The target is DNA polymerase III subunit chi, from Pseudomonadota.

Target sequence: MTKIEFYSNVANKPDLLTGLVERALLKLRQVTVFVEDIASAAQTSQWLWQQQASSFLPHVVANHEHATKTPVIIVCKNNTLGKADSVTQDELLINLTTQEPPFFSRFTHLVEMVGDDESDKQNGRLRYKFYRDRGYEIQHIDYAKQAEQTLTALSAE

Starting binder: QTLLEKFRNFLRMYKKRAEGSPRSQKIVDEAEKDIEKAAKDAKSEEEFREKLLTFFTEFFQKMRDEKRNQ

Predicted structure:
Amino acid sequence: MTKIEFYSNVANKPDLLTGLVERALLKLRQVTVFVEDIASAAQTSQWLWQQQASSFLPHVVANHEHATKTPVIIVCKNNTLGKADSVTQDELLINLTTQEPPFFSRFTHLVEMVGDDESDKQNGRLRYKFYRDRGYEIQHIDYAKQAEQTLTALSAE
Amino acid sequence: QTLLEKFRNFLRMYKKRAEGSPRSQKIVDEAEKDIEKAAKDAKSEEEFREKLLTFFTEFFQKMRDEKRNQ
């Protein structure tokens, strides 16, 4: 059953994203990053290449020639219109959209992140309720406090 | 930092994780040689990035296969 980490107060989503991806790669875990559209995919790709000067986070957008082999893939909500086959992984899913990924239960771990924006908080509350009402295990992580403390239990494992 | 230096750093971190596994150490050593050769041979940053993506994907798969065998 999918384990869900729900990050709140994420003022800098690119920092959290790139940190999660780096740690996953060091543990030999595949990562799927789910985004709204092509523009969001391009922005996410730029973050993975450039956000942290010392990080090496190679990736492709799904439907790329190498997507089935590549450890980190970006999947667009628009490009998943009825095509479950474009989601080839089952390990770590990172949701950067406003809604629950329809295929999230395929993954062993799901990361949700909610920023400071009120609209994002409202959408985040709806996603949190969705998972809770269905009996998923949710670990709530206050990212602002995490920046002042040790890594979360998930980061350690 | 250059893309090459980033990959070198990643492999260094992984090499520490591979202590006690001669097979894993060999995989890291081979990847280090591959990226240095690609850096000498590549004619553009775009070509270099494409080669590094291929090498990283191969490295990652080899390490996962080795972990399953442990």
């Amino acid at each position: 059953m999918t384990k869900i980490e729900f990050y709140s107060n994420v003022a800098n989503k690119p920092d959290l994203l790139t940190g999660l991806v780096e740690r996953a790669l060091l543990k030999l875990r595949q990562v799927t990053v789910f985004v709204e559209d092509i523009a969001s995919a391009a922005q996410t790709s730029q973050w993975l290449w450039q956000q942290q000067a010392s990080s090496f986070l190679p990736h492709v957008v799904a439907n790329h020639e190498h997507a089935t082999k590549t450890p980190v893939i970006i999947v667009c909500k628009n490009n998943t219109l009825g095509k479950a086959d474009s989601v080839t992984q089952d390990e770590l899913l990172i949701n950067l959209t406003t809604q629950e990924p329809p295929f999230f239960s395929r993954f062993t771990h799901l990361v949700e992140m909610v920023g400071d924006d009120e609209s994002d908080k409202q959408n985040g509350r709806l996603r949190y309720k969705f998972y809770r009402d269905r009996g998923y295990e949710i670990q709530h992580i206050d990212y602002a406090k995490q920046a002042e403390q040790t890594l979360t239990a998930l980061s350690a494992e | 930092q250059t893309l090459l230096e980033k990959f070198r750093n990643f492999l260094r971190m992984y090499k520490k994780r591979a202590e006690g596994s001669p097979r894993s150490q060999k995989i890291v050593d081979e990847a280090e040689k591959d990226i240095e050769k690609a850096a000498k041979d590549a004619k553009s940053e775009e070509e270099f990035r494409e080669k590094l993506l291929t090498f990283f994907t191969e490295f990652f798969q080899k390490m996962r296969d080795e972990k399953r065998n442990q």

All structures and binding outcomes here come from computation, not from experiment.

## Q1M and F7Y

Binder Q1 grazes target A53, and binder F7 rests on target F56. What is the predicted effect of Q1M and F7Y on binding?

Neutral. M1 meets target S54, while Y7 keeps the same aromatic partner, which may explain the tolerance. The starting binder remains the working design.

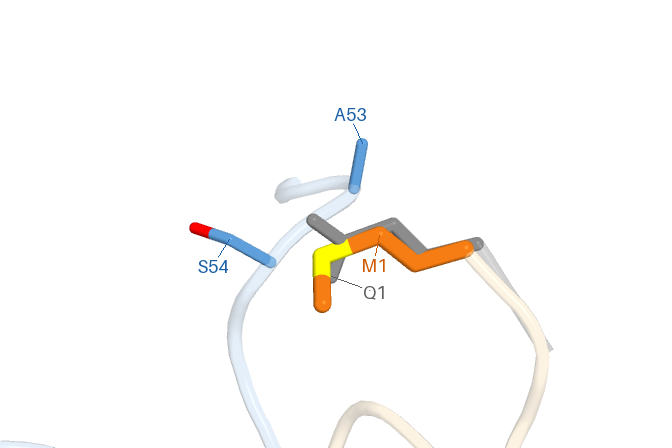
Q1M near target A53 and S54, with the old side chain gray, the new one orange and target residues blue. Each close-up shows one of several predicted models, with close polar atoms joined by dashes; a bond that most other predictions lack is treated as absent in the text.

## L52Q and L53Q

In the binder's third helix, L52 touches target F56, and L53 touches target P58 and V60. Is the L52Q, L53Q variant predicted to improve on the working design?

No, it is roughly equal. Q52 keeps its partner, while Q53 meets target W49 and hydrogen-bonds to the backbone of target H59, perhaps offsetting the lost nonpolar contacts.

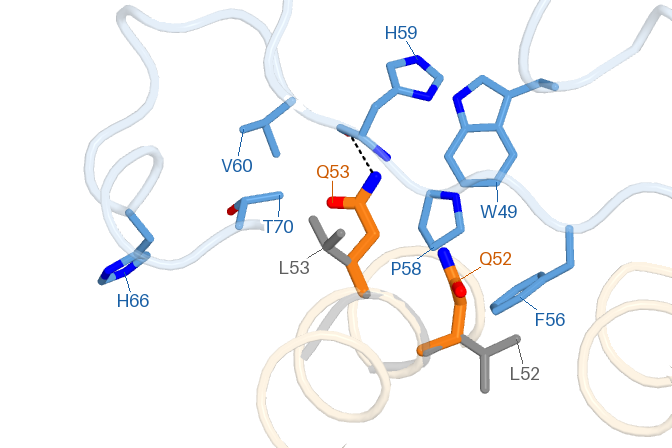
L52Q and L53Q with target W49, F56, P58, H59 and V60.

## R49E and F56W

Binder R49 lies against target W49, and binder F56 sits among target L25, F56, P58 and P71. What affinity change is expected from R49E and F56W?

None to speak of. E49 loses steady contact, but W56 keeps the same neighbors, suggesting that this patch accepts a larger aromatic ring.

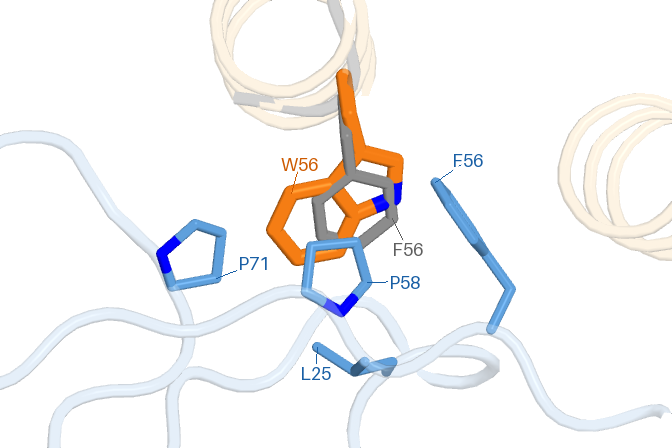
F56W among target L25, F56, P58 and P71.

## L3Y and F60A

Binder L3 touches target W49, and binder F60 spans target L25, L28, R29 and P71. Is predicted binding preserved, improved or reduced following L3Y and F60A?

Reduced. Y3 still meets target W49, but A60 reaches only P71. A methyl group probably leaves too much of this nonpolar surface uncovered.

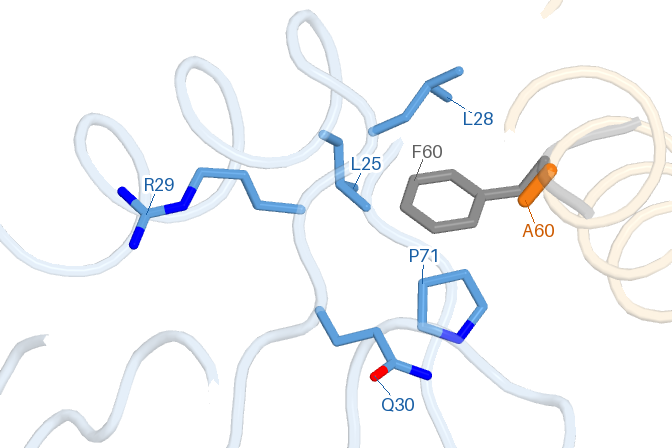
F60A with target L25, L28, R29 and P71.

## M13K and Y14F

In the binder's first helix, M13 brushes target E22 and L26, and Y14 rests on target L26 and L28. Suppose M13K and Y14F are introduced: what happens to binding?

It is predicted to improve. K13 forms a salt bridge with target E22 and lies against L26, while F14 keeps both leucine contacts. Charge pairing or a less polar ring could be responsible. Both edits enter the working design.

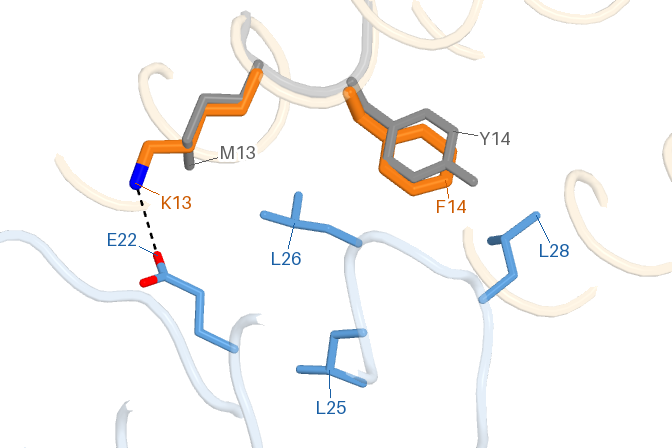
M13K and Y14F beside target E22, L26 and L28.

## F60Y and K67D

Binder F60 covers target L25, L28, R29 and P71, and binder K67 also touches L28. What is the computed effect of F60Y and K67D on binding?

Neutral. Both positions keep their contacts, and Y60 adds hydrogen bonds to the target backbone at L25 and R29. These may only repay the cost of taking a hydroxyl out of water. Neither edit is kept.

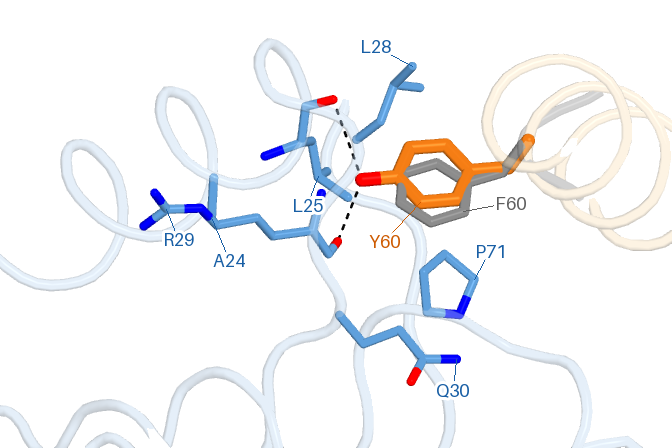
F60Y with target L25, L28, R29 and P71.

## K13M and R17K

Binder K13 pairs with target E22 and, like binder R17, touches target L26. Is the K13M, R17K variant predicted to be an improvement?

No, it is about level. M13 stays on target L26, and K17 hydrogen-bonds to that residue's backbone. The lost salt bridge seems dispensable, unless the new bond compensates.

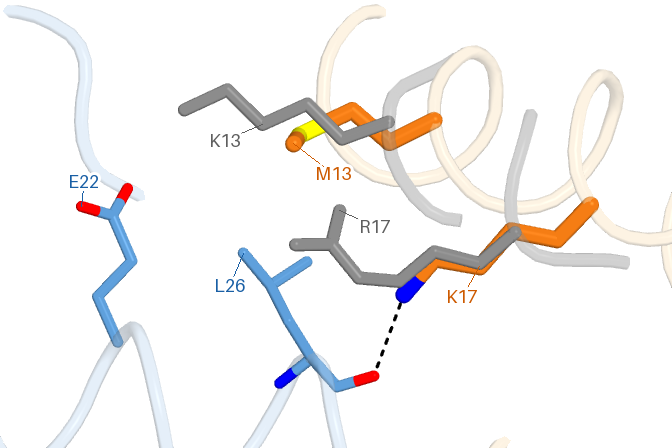
K13M and R17K near target E22 and L26.

## K6S and F56Y

Binder K6 hydrogen-bonds to the backbone of target W49 and touches target A53, S55 and F56. Binder F56 occupies the patch around target P58. How is affinity expected to change with K6S and F56Y?

It decreases. S6 bonds to the target backbone at A53 and S55 instead of W49, while Y56 keeps the ring's contacts. Serine's short reach or a hydroxyl in nonpolar surroundings could be the cause.

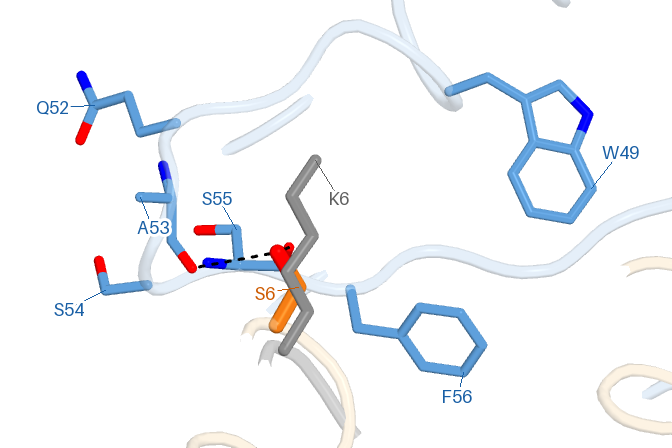
K6S with target W49, A53, S55 and F56.

## K6W and M63R

Binder K6 reaches the backbone of target W49, and binder M63 leans on target L28. Do K6W and M63R preserve, improve or reduce modelled binding?

They reduce it sharply. R63 keeps its partner, but W6 loses the backbone bond and settles on target S54, F56, L57 and P58. Binder F7, F10 and F56 all part from target F56, suggesting that the bulky ring disrupts nearby packing.

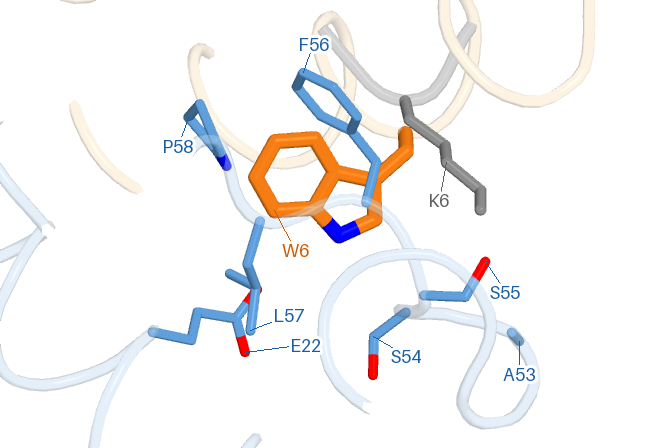
K6W beside target S54, F56, L57 and P58.

## F56Y and R64I

Binder F56 contacts the patch that includes target L25. Binder R64 bonds to the backbone of target L28, touches Q30 and forms a salt bridge with E91. If F56Y and R64I are introduced, what happens to binding?

It is expected to weaken. Y56 loses target L25, and I64 only skims L28. Isoleucine cannot replace arginine's polar links, a plausible cause, though the tyrosine may contribute.

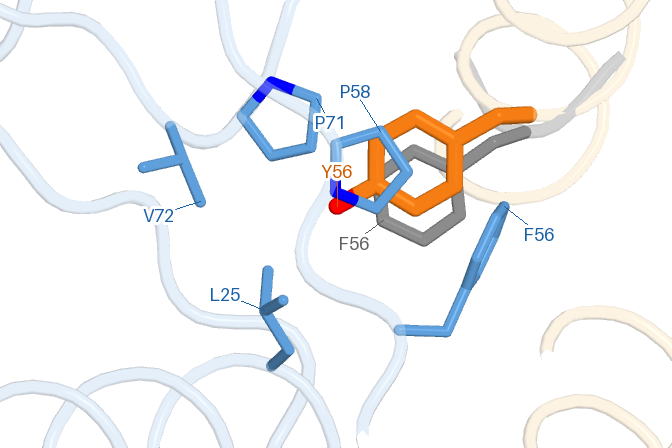
F56Y with target L25, F56, P58 and P71.

## L3R and F60R

Binder L3 touches target W49 and F56, while binder F60 covers target L25, L28, R29 and P71. What is the predicted effect of L3R and F60R on binding?

Strongly negative. R3 retains only target W49. R60 bonds to the backbone of target L28 but leaves L25 and R29, and binder R64 loses its salt bridge. Added charge probably suits these largely nonpolar sites poorly.

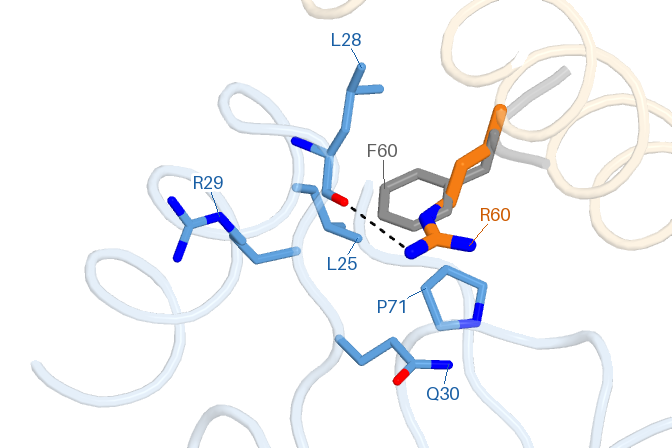
F60R near target L25, L28, R29 and P71.

## L52W and F56V

Binder L52 and F56 both touch target F56, and the latter also reaches target L25, P58 and P71. Is the L52W, F56V variant predicted to beat the working design?

No, it is a large step backward. W52 spreads over target W49, F56 and P58, but V56 holds only P58, and binder K6 loses its backbone bond. Bulk at position 52 apparently cannot replace the missing ring.

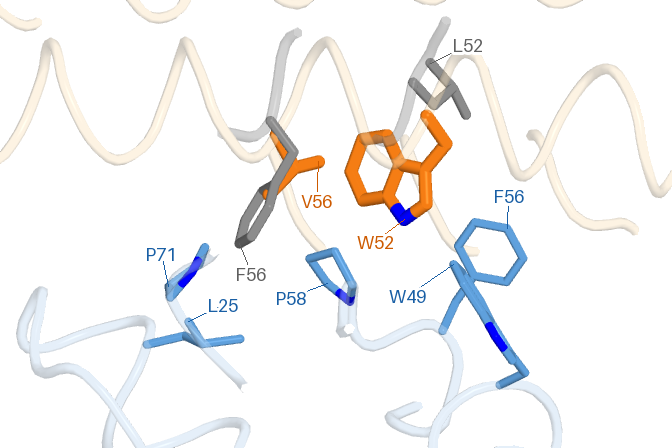
L52W and F56V with target L25, W49, F56, P58 and P71.

## F7D and F56V

Binder F7 and F56 meet target F56 from separate helices. What affinity change is expected from F7D and F56V?

A decrease. Both new residues still touch target F56, but V56 misses target L25 and P71, and the binder shifts position. Removing both rings likely loosens the nonpolar fit.

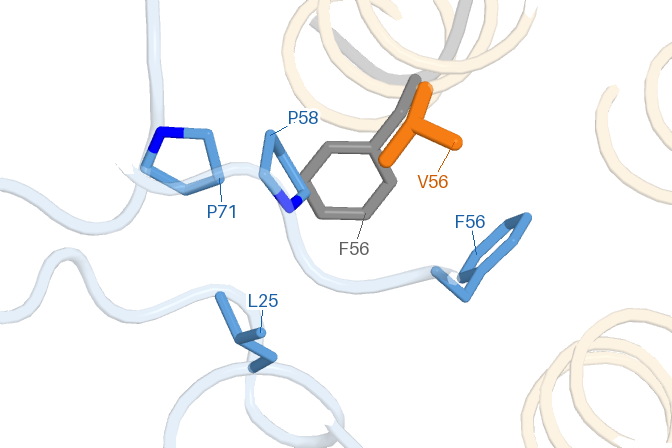
F56V among target L25, F56, P58 and P71.

## L52K and R64F

Binder L52 rests on target F56, and binder R64 engages target L28, Q30 and E91. Is computed binding preserved, improved or reduced after L52K and R64F?

Greatly reduced. K52 moves to target W49. F64 lies against target L28, R29, Q30 and P71 without arginine's hydrogen bond or salt bridge, and binder K6 loses its backbone bond. The new packing seems a poor substitute for those polar links.

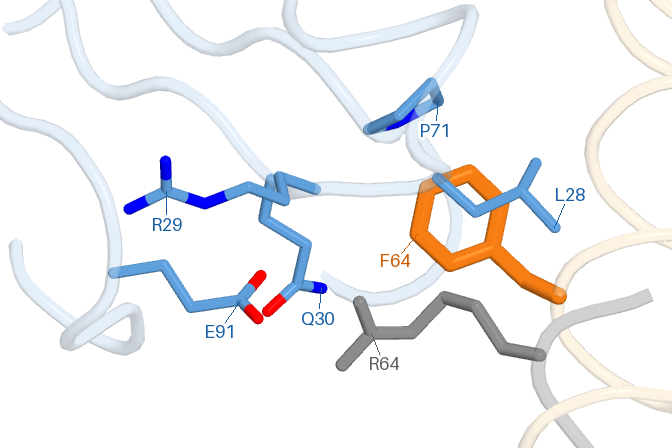
R64F with target L28, R29, Q30, P71 and E91.

## K6R and I35A

Binder K6 bonds to the backbone of target W49, while I35, in the binder's second helix, has no lasting target contact. Suppose K6R and I35A are made: what happens to binding?

It is predicted to improve. R6 keeps that bond, adds another to the backbone of target A53 and touches S54. Arginine's extra hydrogen-bond donors may suit this loop, although A35 could help indirectly. Both edits are carried forward.

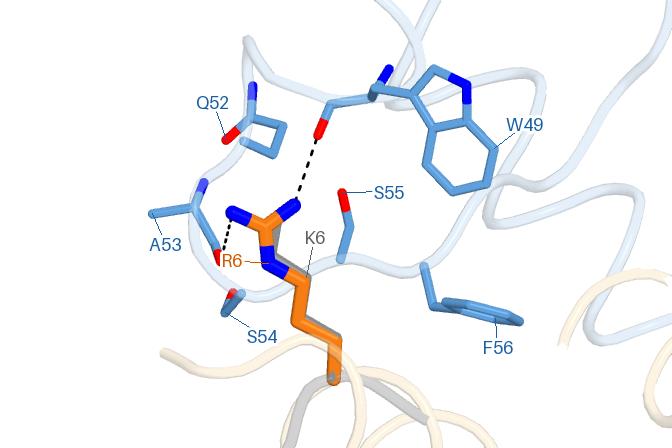
K6R beside target W49, A53, S54 and S55.

## R49V and R64F

Binder R49 touches target W49, and binder R64 links to target L28, Q30 and E91. What is the modelled effect of R49V and R64F on binding?

Strongly negative. V49 has no stable contact, and F64 merely brushes target L28. Losing the polar links at position 64 is again a likely cause, though no variant changes that position alone.

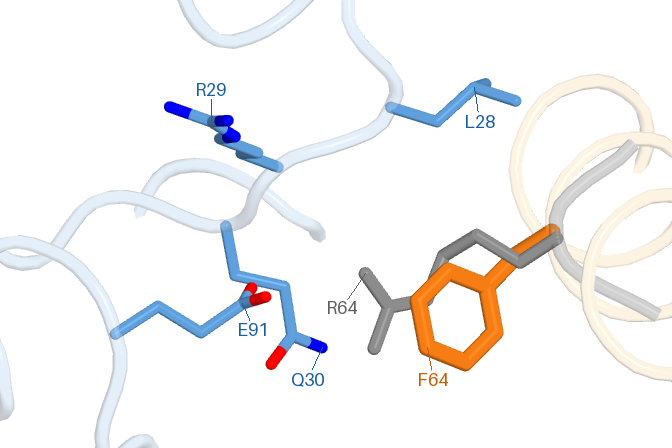
R64F near target L28, Q30 and E91.

## F10L and T54E

Binder F10 lies on target L25 and L26, while binder T54 has no steady target partner. Is the F10L, T54E variant predicted to be an improvement?

Yes. L10 meets target F56, binder F14 reaches target L25, and binder R6 and N9 bond to the target backbone at S55 and S54, respectively. The smaller leucine may let the first helix settle better, though E54 could contribute without steady contact. Both edits join the working design.

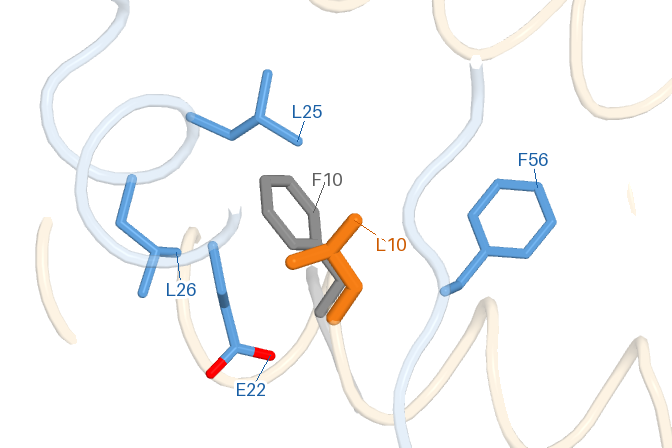
F10L with target L25, L26 and F56.

## F7W and L10I

Binder F7 and L10 both rest against target F56. What affinity change is expected from F7W and L10I?

Essentially none. W7 and I10 keep that partner, and binder F56 regains it. The nonpolar character is conserved, which probably explains the tie. The working design stands.

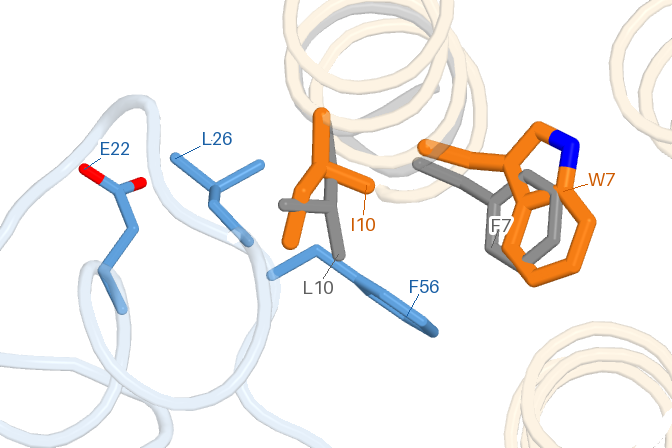
F7W and L10I near target E22, L26 and F56.

## E50M and F60L

Binder E50 makes no consistent target contact, while binder F60 spans target L25, L28, R29 and P71. Is predicted binding preserved, improved or reduced following E50M and F60L?

Reduced. M50 grazes target H64 and H66, and L60 loses target L25 and R29. Leucine appears too small to cover the surface that a ring does.

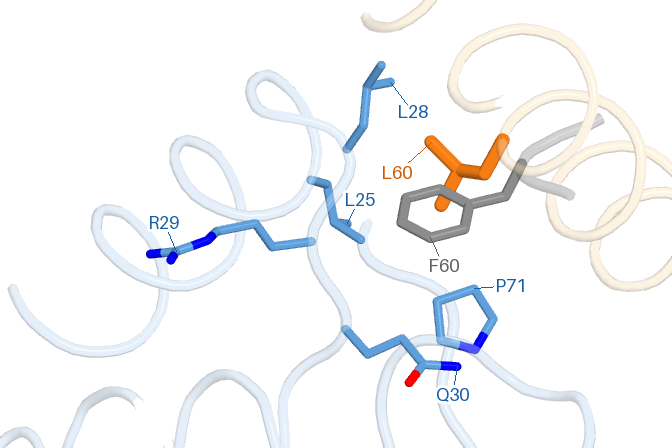
F60L with target L25, L28, R29 and P71.

## The resulting design

The best design carries K6R, F10L, M13K, Y14F, I35A and T54E. It is predicted to bind far better than the start, with a confidently modelled interface.

Final sequence: QTLLERFRNLLRKFKKRAEGSPRSQKIVDEAEKDAEKAAKDAKSEEEFREKLLEFFTEFFQKMRDEKRNQ

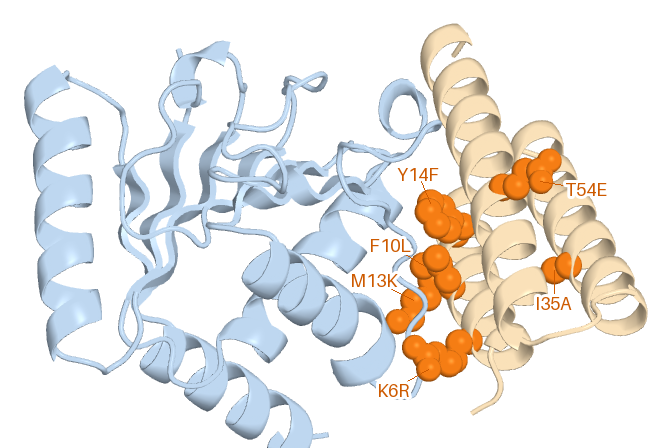
The final complex, with the target pale blue, the binder pale orange and side chains that differ from the start as orange spheres.

## What the predictions favor

The predictions favor aromatic rings at binder positions 56 and 60, covering the surface around target L25, L28, P58 and P71. Tryptophan is tolerated at 56 and tyrosine at 60. In the first helix, nonpolar side chains at 7 and 10 suit target F56, and phenylalanine at 14 suits target L25, L26 and L28.

Around this core, long, positively charged side chains are favored: binder R6 for the target backbone at W49 and S55, and binder R64 for target E91 and the L28 backbone. The pairing of binder K13 with target E22 appears more negotiable.

Because the edits come in pairs, individual blame is uncertain. Still, the predictions argue against serine or tryptophan at binder position 6, valine or tyrosine at 56, alanine, leucine or arginine at 60, and nonpolar replacements at 64.